The starting design is a nanobody set against a three-helix bundle dimerization domain-containing protein from Pseudonocardia. All structures and binding outcomes here are computed, and none comes from an assay.

Target: MTQTTHQSAFDDAEDRQVAEQLRDTEARLLDQYDGRAGVTADQVTQVIASVRDRFADARIRSFLPILVERATRQELDA

Starting nanobody: QVQLQESGGGLVQAGDSLRLSCAASGRPISDLIMGWFRQAPGKEREFVAASSLSDYYADSVKGRFTISRNNAKNTVYLQMNSLKPEDTAVYYCVAADPADLNISVFNEKNFYWGQGTQVTVSS

Predicted complex (target, then binder):
């Protein structure tokens, strides 16, 4: 089990959809920063985890992949 | 402050296409996350699509609906193809300010919402 509490908590179709979109978003972020000077895959993964924790209580969960993508890029591009 | 006005709803038959428009004022949509939610009578509001750095879709509409923007007109669109009776709902345009991503609590109070446009798909 490589996933955090967000993955293990999903029980219905909407939550499974959000989990799948989050995994897709993480994969795209890792790909987008692959080979970028000064950014490692471990750093990308750590920032994604920190951002996901920031939004752990988001009430509009369907927006979570969008929030994670935007906030992760803001931190990595800073 | 952002004001959103949806248009383009109506009564169509199953299999038809329809394009919804959402005209925004107050701020350029190029600065915002734009999206669509829908609510059928007696049901909870559900996510349909959003346009940010990537486009996101609910599984129920993926492959049939397309979100797009025209920044010059400050308008976002939802192209709805292969409509089904299950798509019958009031469709709401939404906007979110990316600056609010720095707030430790983010929820639907941070969204701007339009008034909605009715889409009815008959069999």
């Amino acid at each position: 089990m490589t996933q955090t509490t967000h993955q293990s908590a999903f029980d219905d179709a909407e939550d499974r959809q959000v989990a799948e979109q989050l995994r897709d978003t993480e994969a795209r972020l890792l790909d987008q920063y692959d080979g970028r000077a000064g950014v490692t895959a471990d750093q990308v993964t750590q920032v994604i985890a920190s951002v996901r924790d920031r939004f752990a209580d988001a009430r509009i969960r369907s927006f979570l992949p969008i929030l994670v993508e935007r906030a992760t890029r803001q931190e990595l591009d800073a | 402050q952002v004001q959103l006005q949806e248009s383009g709803g109506g009564l169509v038959q199953a299999g038809d296409s329809l394009r919804l428009s959402c005209a925004a004022s107050g701020r350029p949509i190029s600065d915002l996350i734009m999206g669509w939610f829908r609510q059928a009578p007696g049901k909870e509001r559900e996510f349909v699509a959003a346009s940010s750095l990537s486009d996101y879709y609910a599984d129920s509409v993926k492959g049939r609906f397309t979100i797009s923007r025209n920044n010059a007109k400050n308008t976002v669109y939802l192209q709805m193809n292969s409509l089904k009776p299950e798509d019958t709902a009031v469709y709401y345009c939404v906007a979110a300010d990316p600056a609010d991503l720095n707030i430790s609590v983010f929820n639907e109070k941070n969204f701007y919402w339009g008034q909605g446009t009715q889409v009815t798909v008959s069999s």

Residues are numbered sequentially along each chain, not by an antibody scheme. The nanobody's framework residues Phe37 and Phe47, with Ile33 of CDR1 and Phe111 of CDR3, gather around the target's Phe63. CDR2 forms hydrogen bonds to target Arg28, Glu69 and Arg70, while CDR3 reaches target Phe55, Ile60 and Leu67. Each variant is built on the running best and compared with it.

Q: What does Y56F/P98D do to the starting design?

A: Predicted affinity is essentially unchanged, so the start remains the running best. Without its hydroxyl, CDR2's Phe56 still rests on target Pro65 and Ile66 but loses hydrogen bonds to Arg28 and Glu69. In CDR3, Asp98 gains a salt bridge with target Arg70. The two effects may cancel.

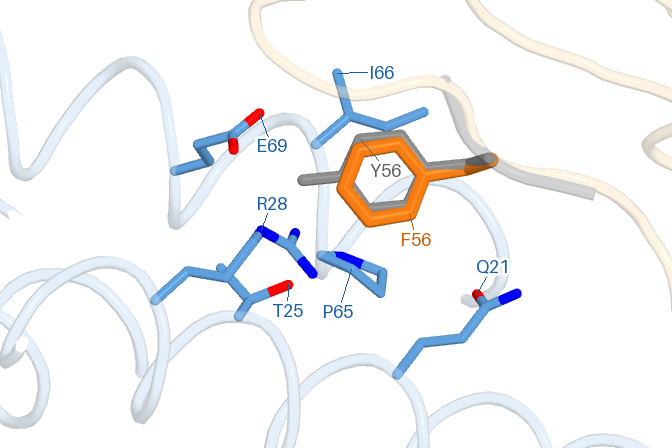
Y56F near target Arg28, Pro65, Ile66 and Glu69, with the old side chain gray, the new one orange and target residues blue. In every panel, a dashed line is a polar contact in that particular model; the text goes by what most predictions agree on, which may be fewer bonds.

Q: How does A96L/F111L fare in CDR3?

A: It outperforms in silico and becomes the running best. Ala96 only grazes target Phe63, whereas the longer Leu96 packs against it. Leu111 keeps phenylalanine's contacts with target Ile60 and Phe63, and the binder's Phe106 now reaches Phe63 too. Together the swaps probably fit this hydrophobic patch more closely.

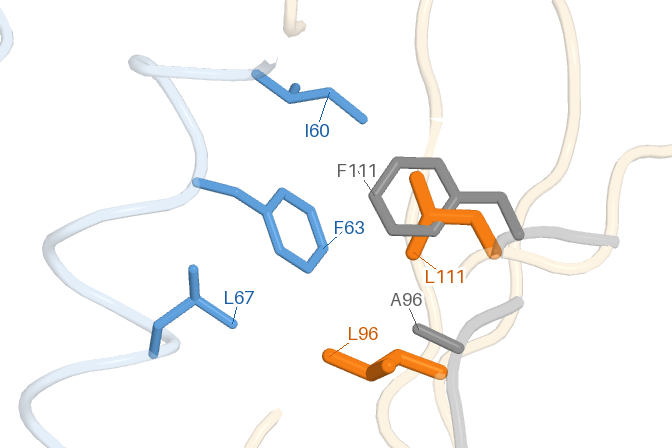
F111L and A96L beside target Ile60, Phe63 and Leu67.

Q: What comes of S52D/P98Y?

A: Predicted affinity rises, and both swaps are carried forward. In CDR2, Ser52's hydrogen bond to target Arg70 becomes a salt bridge from Asp52, which also touches Ile66. Tyr98 lies against the same arginine, as proline did, and adds a hydrogen bond to it. Pairing this positive charge plausibly outweighs the contacts lost, Pro98's backbone bond to target Gln74 and Leu96's packing on Phe63.

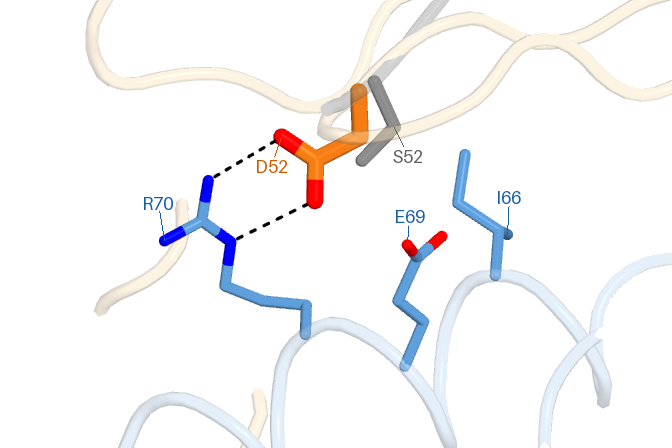
S52D with target Ile66, Glu69 and Arg70.

Q: What is the effect of A50W/L101M/V105R?

A: The predicted loss is large, and the variant is dropped. CDR2's Trp50 reaches target Ile66 and the backbone of Ser62, but the binder's Phe37 and Phe47 lose target Phe63, suggesting that the big ring crowds them out. In CDR3, Met101 gives up leucine's contact with target Arg70, and Arg105 finds no steady partner.

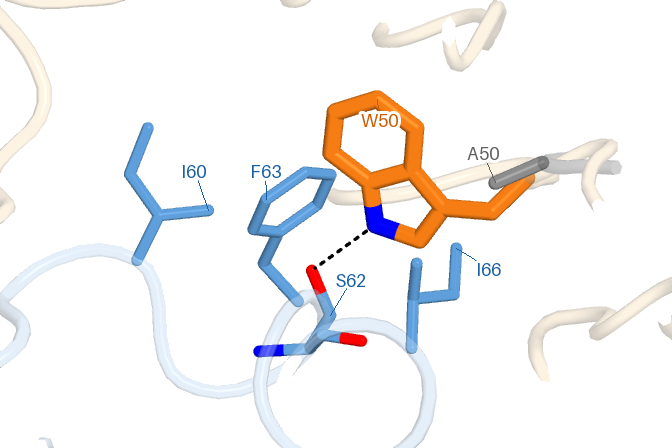
A50W among target Ile60, Ser62, Phe63 and Ile66.

Q: Where does L32Y/V105P/F106L leave the design?

A: It is expected to enhance affinity and takes over as the running best. Pro105 settles against target Asp57, which valine only brushed, and may stiffen CDR3. Leu106 touches fewer target residues than phenylalanine but retains Ile60, Leu67 and the backbone hydrogen bond with Arg59. The binder's Leu96 also regains target Phe63. Position 32 in CDR1 has no steady contact before or after.

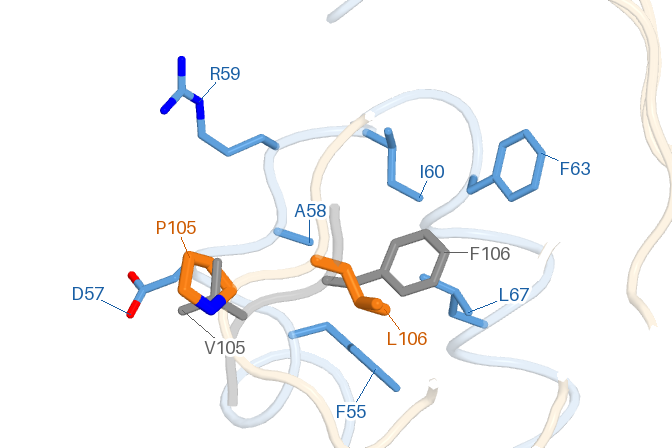
F106L and V105P by target Asp57, Arg59, Ile60 and Leu67.

Q: What happens with S54Q/L96E?

A: It underperforms severely in silico and is discarded. No reliable pose emerges, so the new contacts are unknown. The swaps remove Ser54, which bonds to target Arg28 and Glu69, and replace Leu96, which sits on target Phe63. Burying a charge in that hydrophobic spot could be costly, but either swap may be responsible.

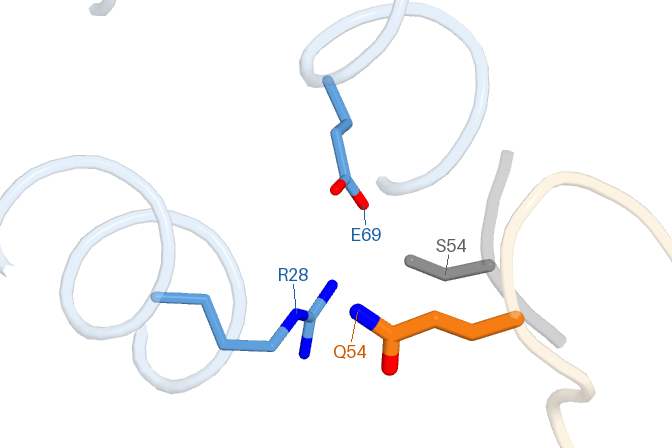
S54Q with target Arg28 and Glu69.

Q: How does L53N/S54W/D59I in CDR2 compare?

A: Predicted affinity falls, so the running best stands. Trp54 leans on target Arg28, Leu29 and Glu69 but lacks serine's hydrogen bonds. Asn53 trades contact with target Glu69 and Arg70 for Arg73. Ile59 keeps its hold on target Gln17 and removes a negative charge near Glu20, a relief that seems too small to compensate.

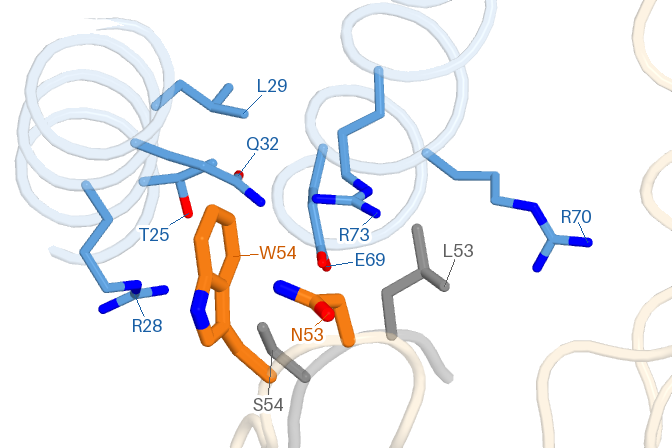
S54W and L53N near target Arg28, Leu29, Glu69, Arg70 and Arg73.

Q: What follows from I33S/Y98L/L106D?

A: This is a predicted loss, and the swaps are left behind. Asp106 touches target Arg59 but loses leucine's backbone bond to it, along with the packing on Ile60 and Leu67. Ser33 no longer reaches target Phe63, and Leu98 cannot hydrogen-bond to Arg70. Polar side chains probably cover the hydrophobic patch poorly.

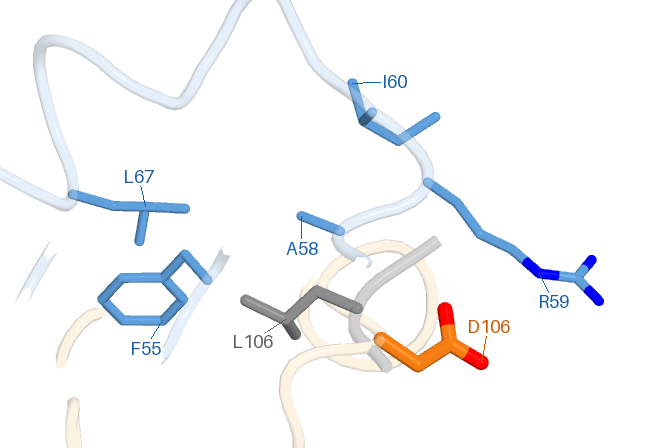
L106D beside target Arg59, Ile60 and Leu67.

Q: What does L53V/Y98P/L111F yield?

A: It performs about equally in silico, and the running best is retained. Val53 stays on target Glu69 and shifts from Arg70 to Arg73. The other swaps restore starting residues: Pro98 touches target Arg70 without tyrosine's hydrogen bond, and Phe111 covers target Ile60 and Phe63 as leucine does. Small opposing effects could be hidden here.

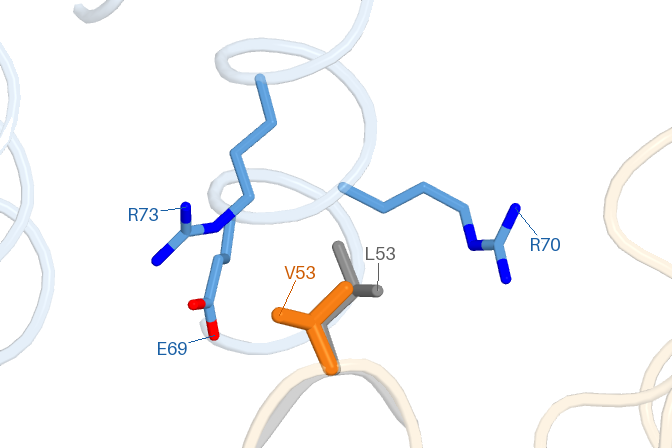
L53V with target Glu69, Arg70 and Arg73.

Q: How does P105R/L106Q turn out?

A: It is expected to reduce affinity and is not kept. Arg105 bonds to the target backbone at Arg54 and Ala58, and the binder's Glu108 gains a salt bridge with target Arg59. However, Gln106 touches only target Asp57, giving up Ile60, Leu67 and the backbone bond with Arg59. The new polar links apparently cannot replace leucine's anchoring.

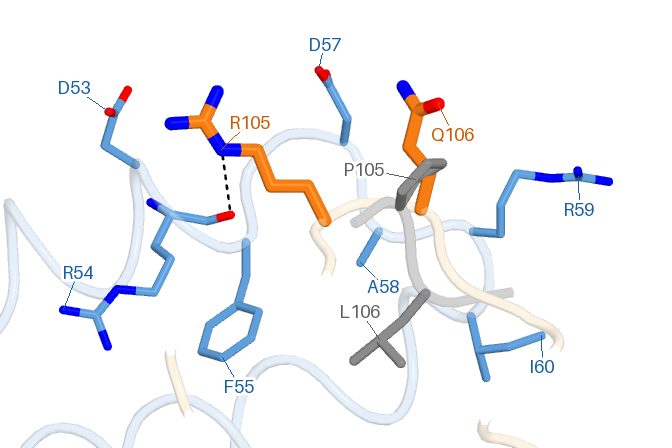
L106Q and P105R near target Arg54, Asp57, Ala58, Arg59 and Ile60.

Q: What is the outcome of Y98E/L106Y?

A: Predicted affinity falls sharply, leaving the running best in place. Glu98 turns tyrosine's hydrogen bond with target Arg70 into a salt bridge. Tyr106 moves onto target Asp57 and Ala58, away from Ile60 and Leu67, and loses the backbone bond with Arg59. That displacement is a likely cause, though the swaps are not tested separately.

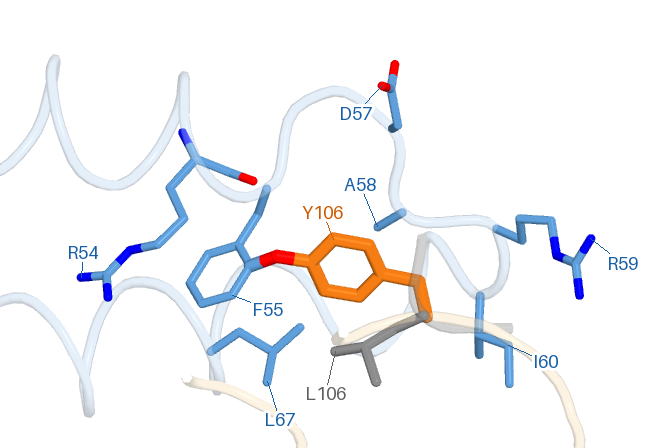
L106Y among target Asp57, Ala58, Arg59, Ile60 and Leu67.

Q: What does I29V/L53V/N107S bring?

A: It brings a predicted gain and becomes the running best. Val53 again moves from target Arg70 to Arg73 while holding Glu69. Ser107 touches target Arg59 as asparagine did, and position 29 in CDR1 stays out of steady contact. These local contacts explain little. An indirect change may matter more: the binder's Tyr98 shifts its hydrogen bond from target Arg70 to Arg54 and packs against Phe55.

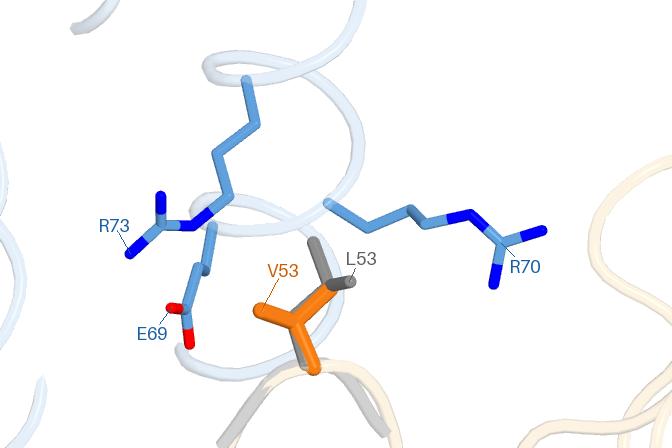
L53V beside target Glu69, Arg70 and Arg73.

Q: How does Y56F/P105L/L111F perform?

A: It underperforms in silico and is set aside. Phe56 keeps the ring's packing but forfeits hydrogen bonds to target Thr25, Arg28 and Glu69. Leu105 leans on target Asp57, and Phe111 matches leucine's contacts. The binder's Tyr98 also loses target Arg54, Phe55 and Leu67. Y56F appeared earlier in a neutral variant, so the missing hydroxyl may be only part of the explanation.

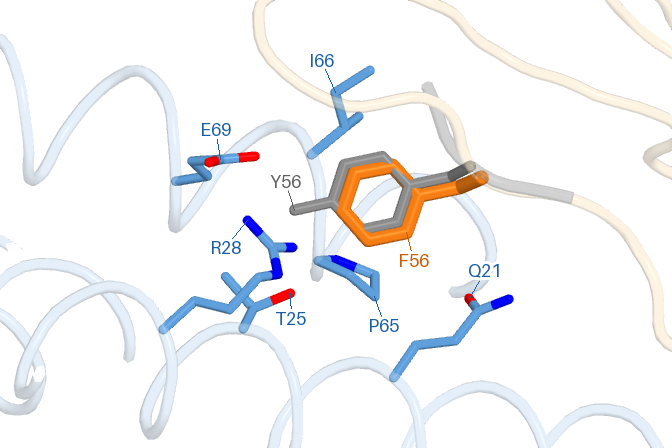
Y56F with target Thr25, Arg28, Pro65, Ile66 and Glu69.

Q: What results from V53D/N102Q/S107W?

A: A steep predicted loss results, and the running best holds. Asp53 forms salt bridges with target Arg70 and Arg73, while CDR3's Gln102 loses asparagine's hydrogen bond to target Arg54. Trp107 leaves target Arg59 for Phe55, Ala58, Phe63 and Leu67. The binder's Tyr98 and Leu101 both lose Leu67, so tryptophan may be displacing packing that was already useful.

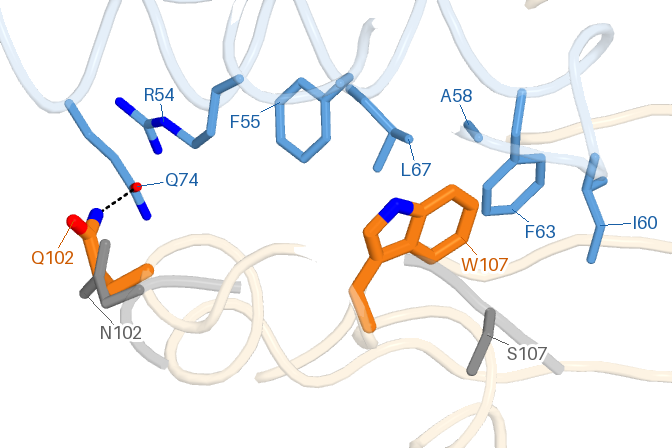
S107W and N102Q near target Arg54, Phe55, Phe63 and Leu67, with the old binder laid onto the new pose.

Q: What does S54K/L106Y do?

A: It is expected to reduce affinity greatly and is not adopted. Lys54 loses serine's bonds to target Arg28 and Glu69 and puts a positive charge beside that arginine, where repulsion is likely. Tyr106 stays on target Ile60 this time, bonding to its backbone and reaching Leu67, but loses Phe63 and the backbone bond with Arg59.

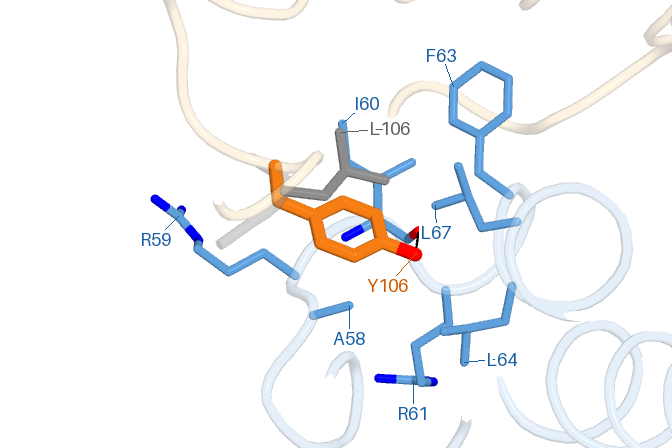
L106Y by target Ala58, Arg59, Ile60, Phe63 and Leu67.

Q: How does D52N/N102Y compare with the running best?

A: Predicted affinity falls, and neither swap is kept. Asn52 has nearly aspartate's shape and still touches target Ile66 and Arg70, but without a charge it forms no salt bridge. Tyr102 rests on target Arg54 instead of hydrogen-bonding to it, and the binder's Tyr98 loses Arg54, Phe55 and Leu67. Weaker pairing with both arginines could account for the loss.

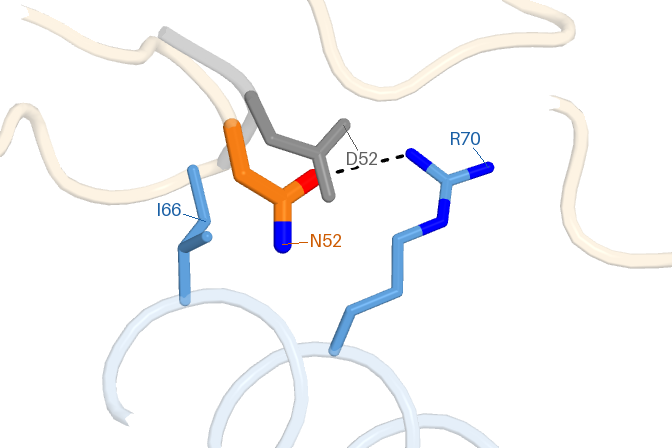
D52N with target Ile66 and Arg70.

Q: What comes of S51P/Y98F/L101W?

A: It underperforms by a wide margin in silico and is dropped. Phe98 loses tyrosine's bond to target Arg54 and its contact with Phe55. Trp101 keeps target Phe55 and reaches Arg54, Ala71, Gln74 and Glu75, but leaves Leu67. Pro51 loses serine's faint contact with target Ile66 and may distort CDR2. The binder's Phe37 and Phe47 also lose target Ile60 and Phe63, respectively, suggesting a wider disturbance.

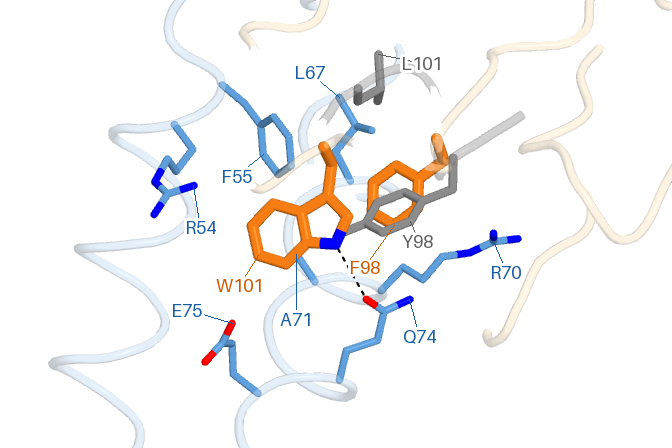
Y98F and L101W among target Arg54, Phe55, Leu67, Arg70 and Gln74.

The best design overall carries I29V/L32Y/S52D/L53V/A96L/P98Y/V105P/F106L/N107S/F111L. It far outperforms the start in silico, and its interface is modelled with confidence.

Final nanobody: QVQLQESGGGLVQAGDSLRLSCAASGRPVSDYIMGWFRQAPGKEREFVAASDVSDYYADSVKGRFTISRNNAKNTVYLQMNSLKPEDTAVYYCVALDYADLNISPLSEKNLYWGQGTQVTVSS

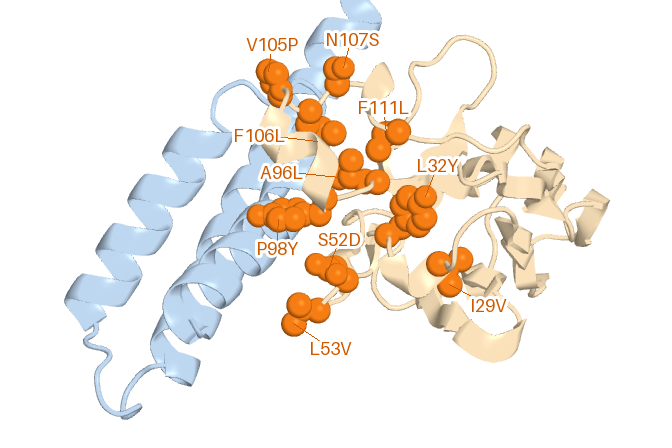
The whole final complex, with the target pale blue, the binder pale orange and side chains that differ from the start as orange spheres.

Because the swaps came in groups, no single residue's contribution is certain. Still, the predictions favor covering the target's Phe55, Ile60, Phe63 and Leu67 with moderately sized hydrophobic side chains. Leucines at binder positions 96, 101, 106 and 111 do this alongside Phe37 and Phe47, although phenylalanine can serve at 111. Leu106 also holds a backbone bond with target Arg59.

Around that patch, the predictions favor matched polar partners: Asp52 for target Arg70, Tyr98 and Asn102 for target Arg54, and a small Ser54 with Tyr56 for target Arg28 and Glu69.

They disfavor variants with polar residues or tyrosine at binder position 106, a charge at 96, larger side chains at 54, or tryptophan at 50, 101 or 107. Extra salt bridges and bulk bring no predicted gain when the existing packing and hydrogen bonds are given up for them.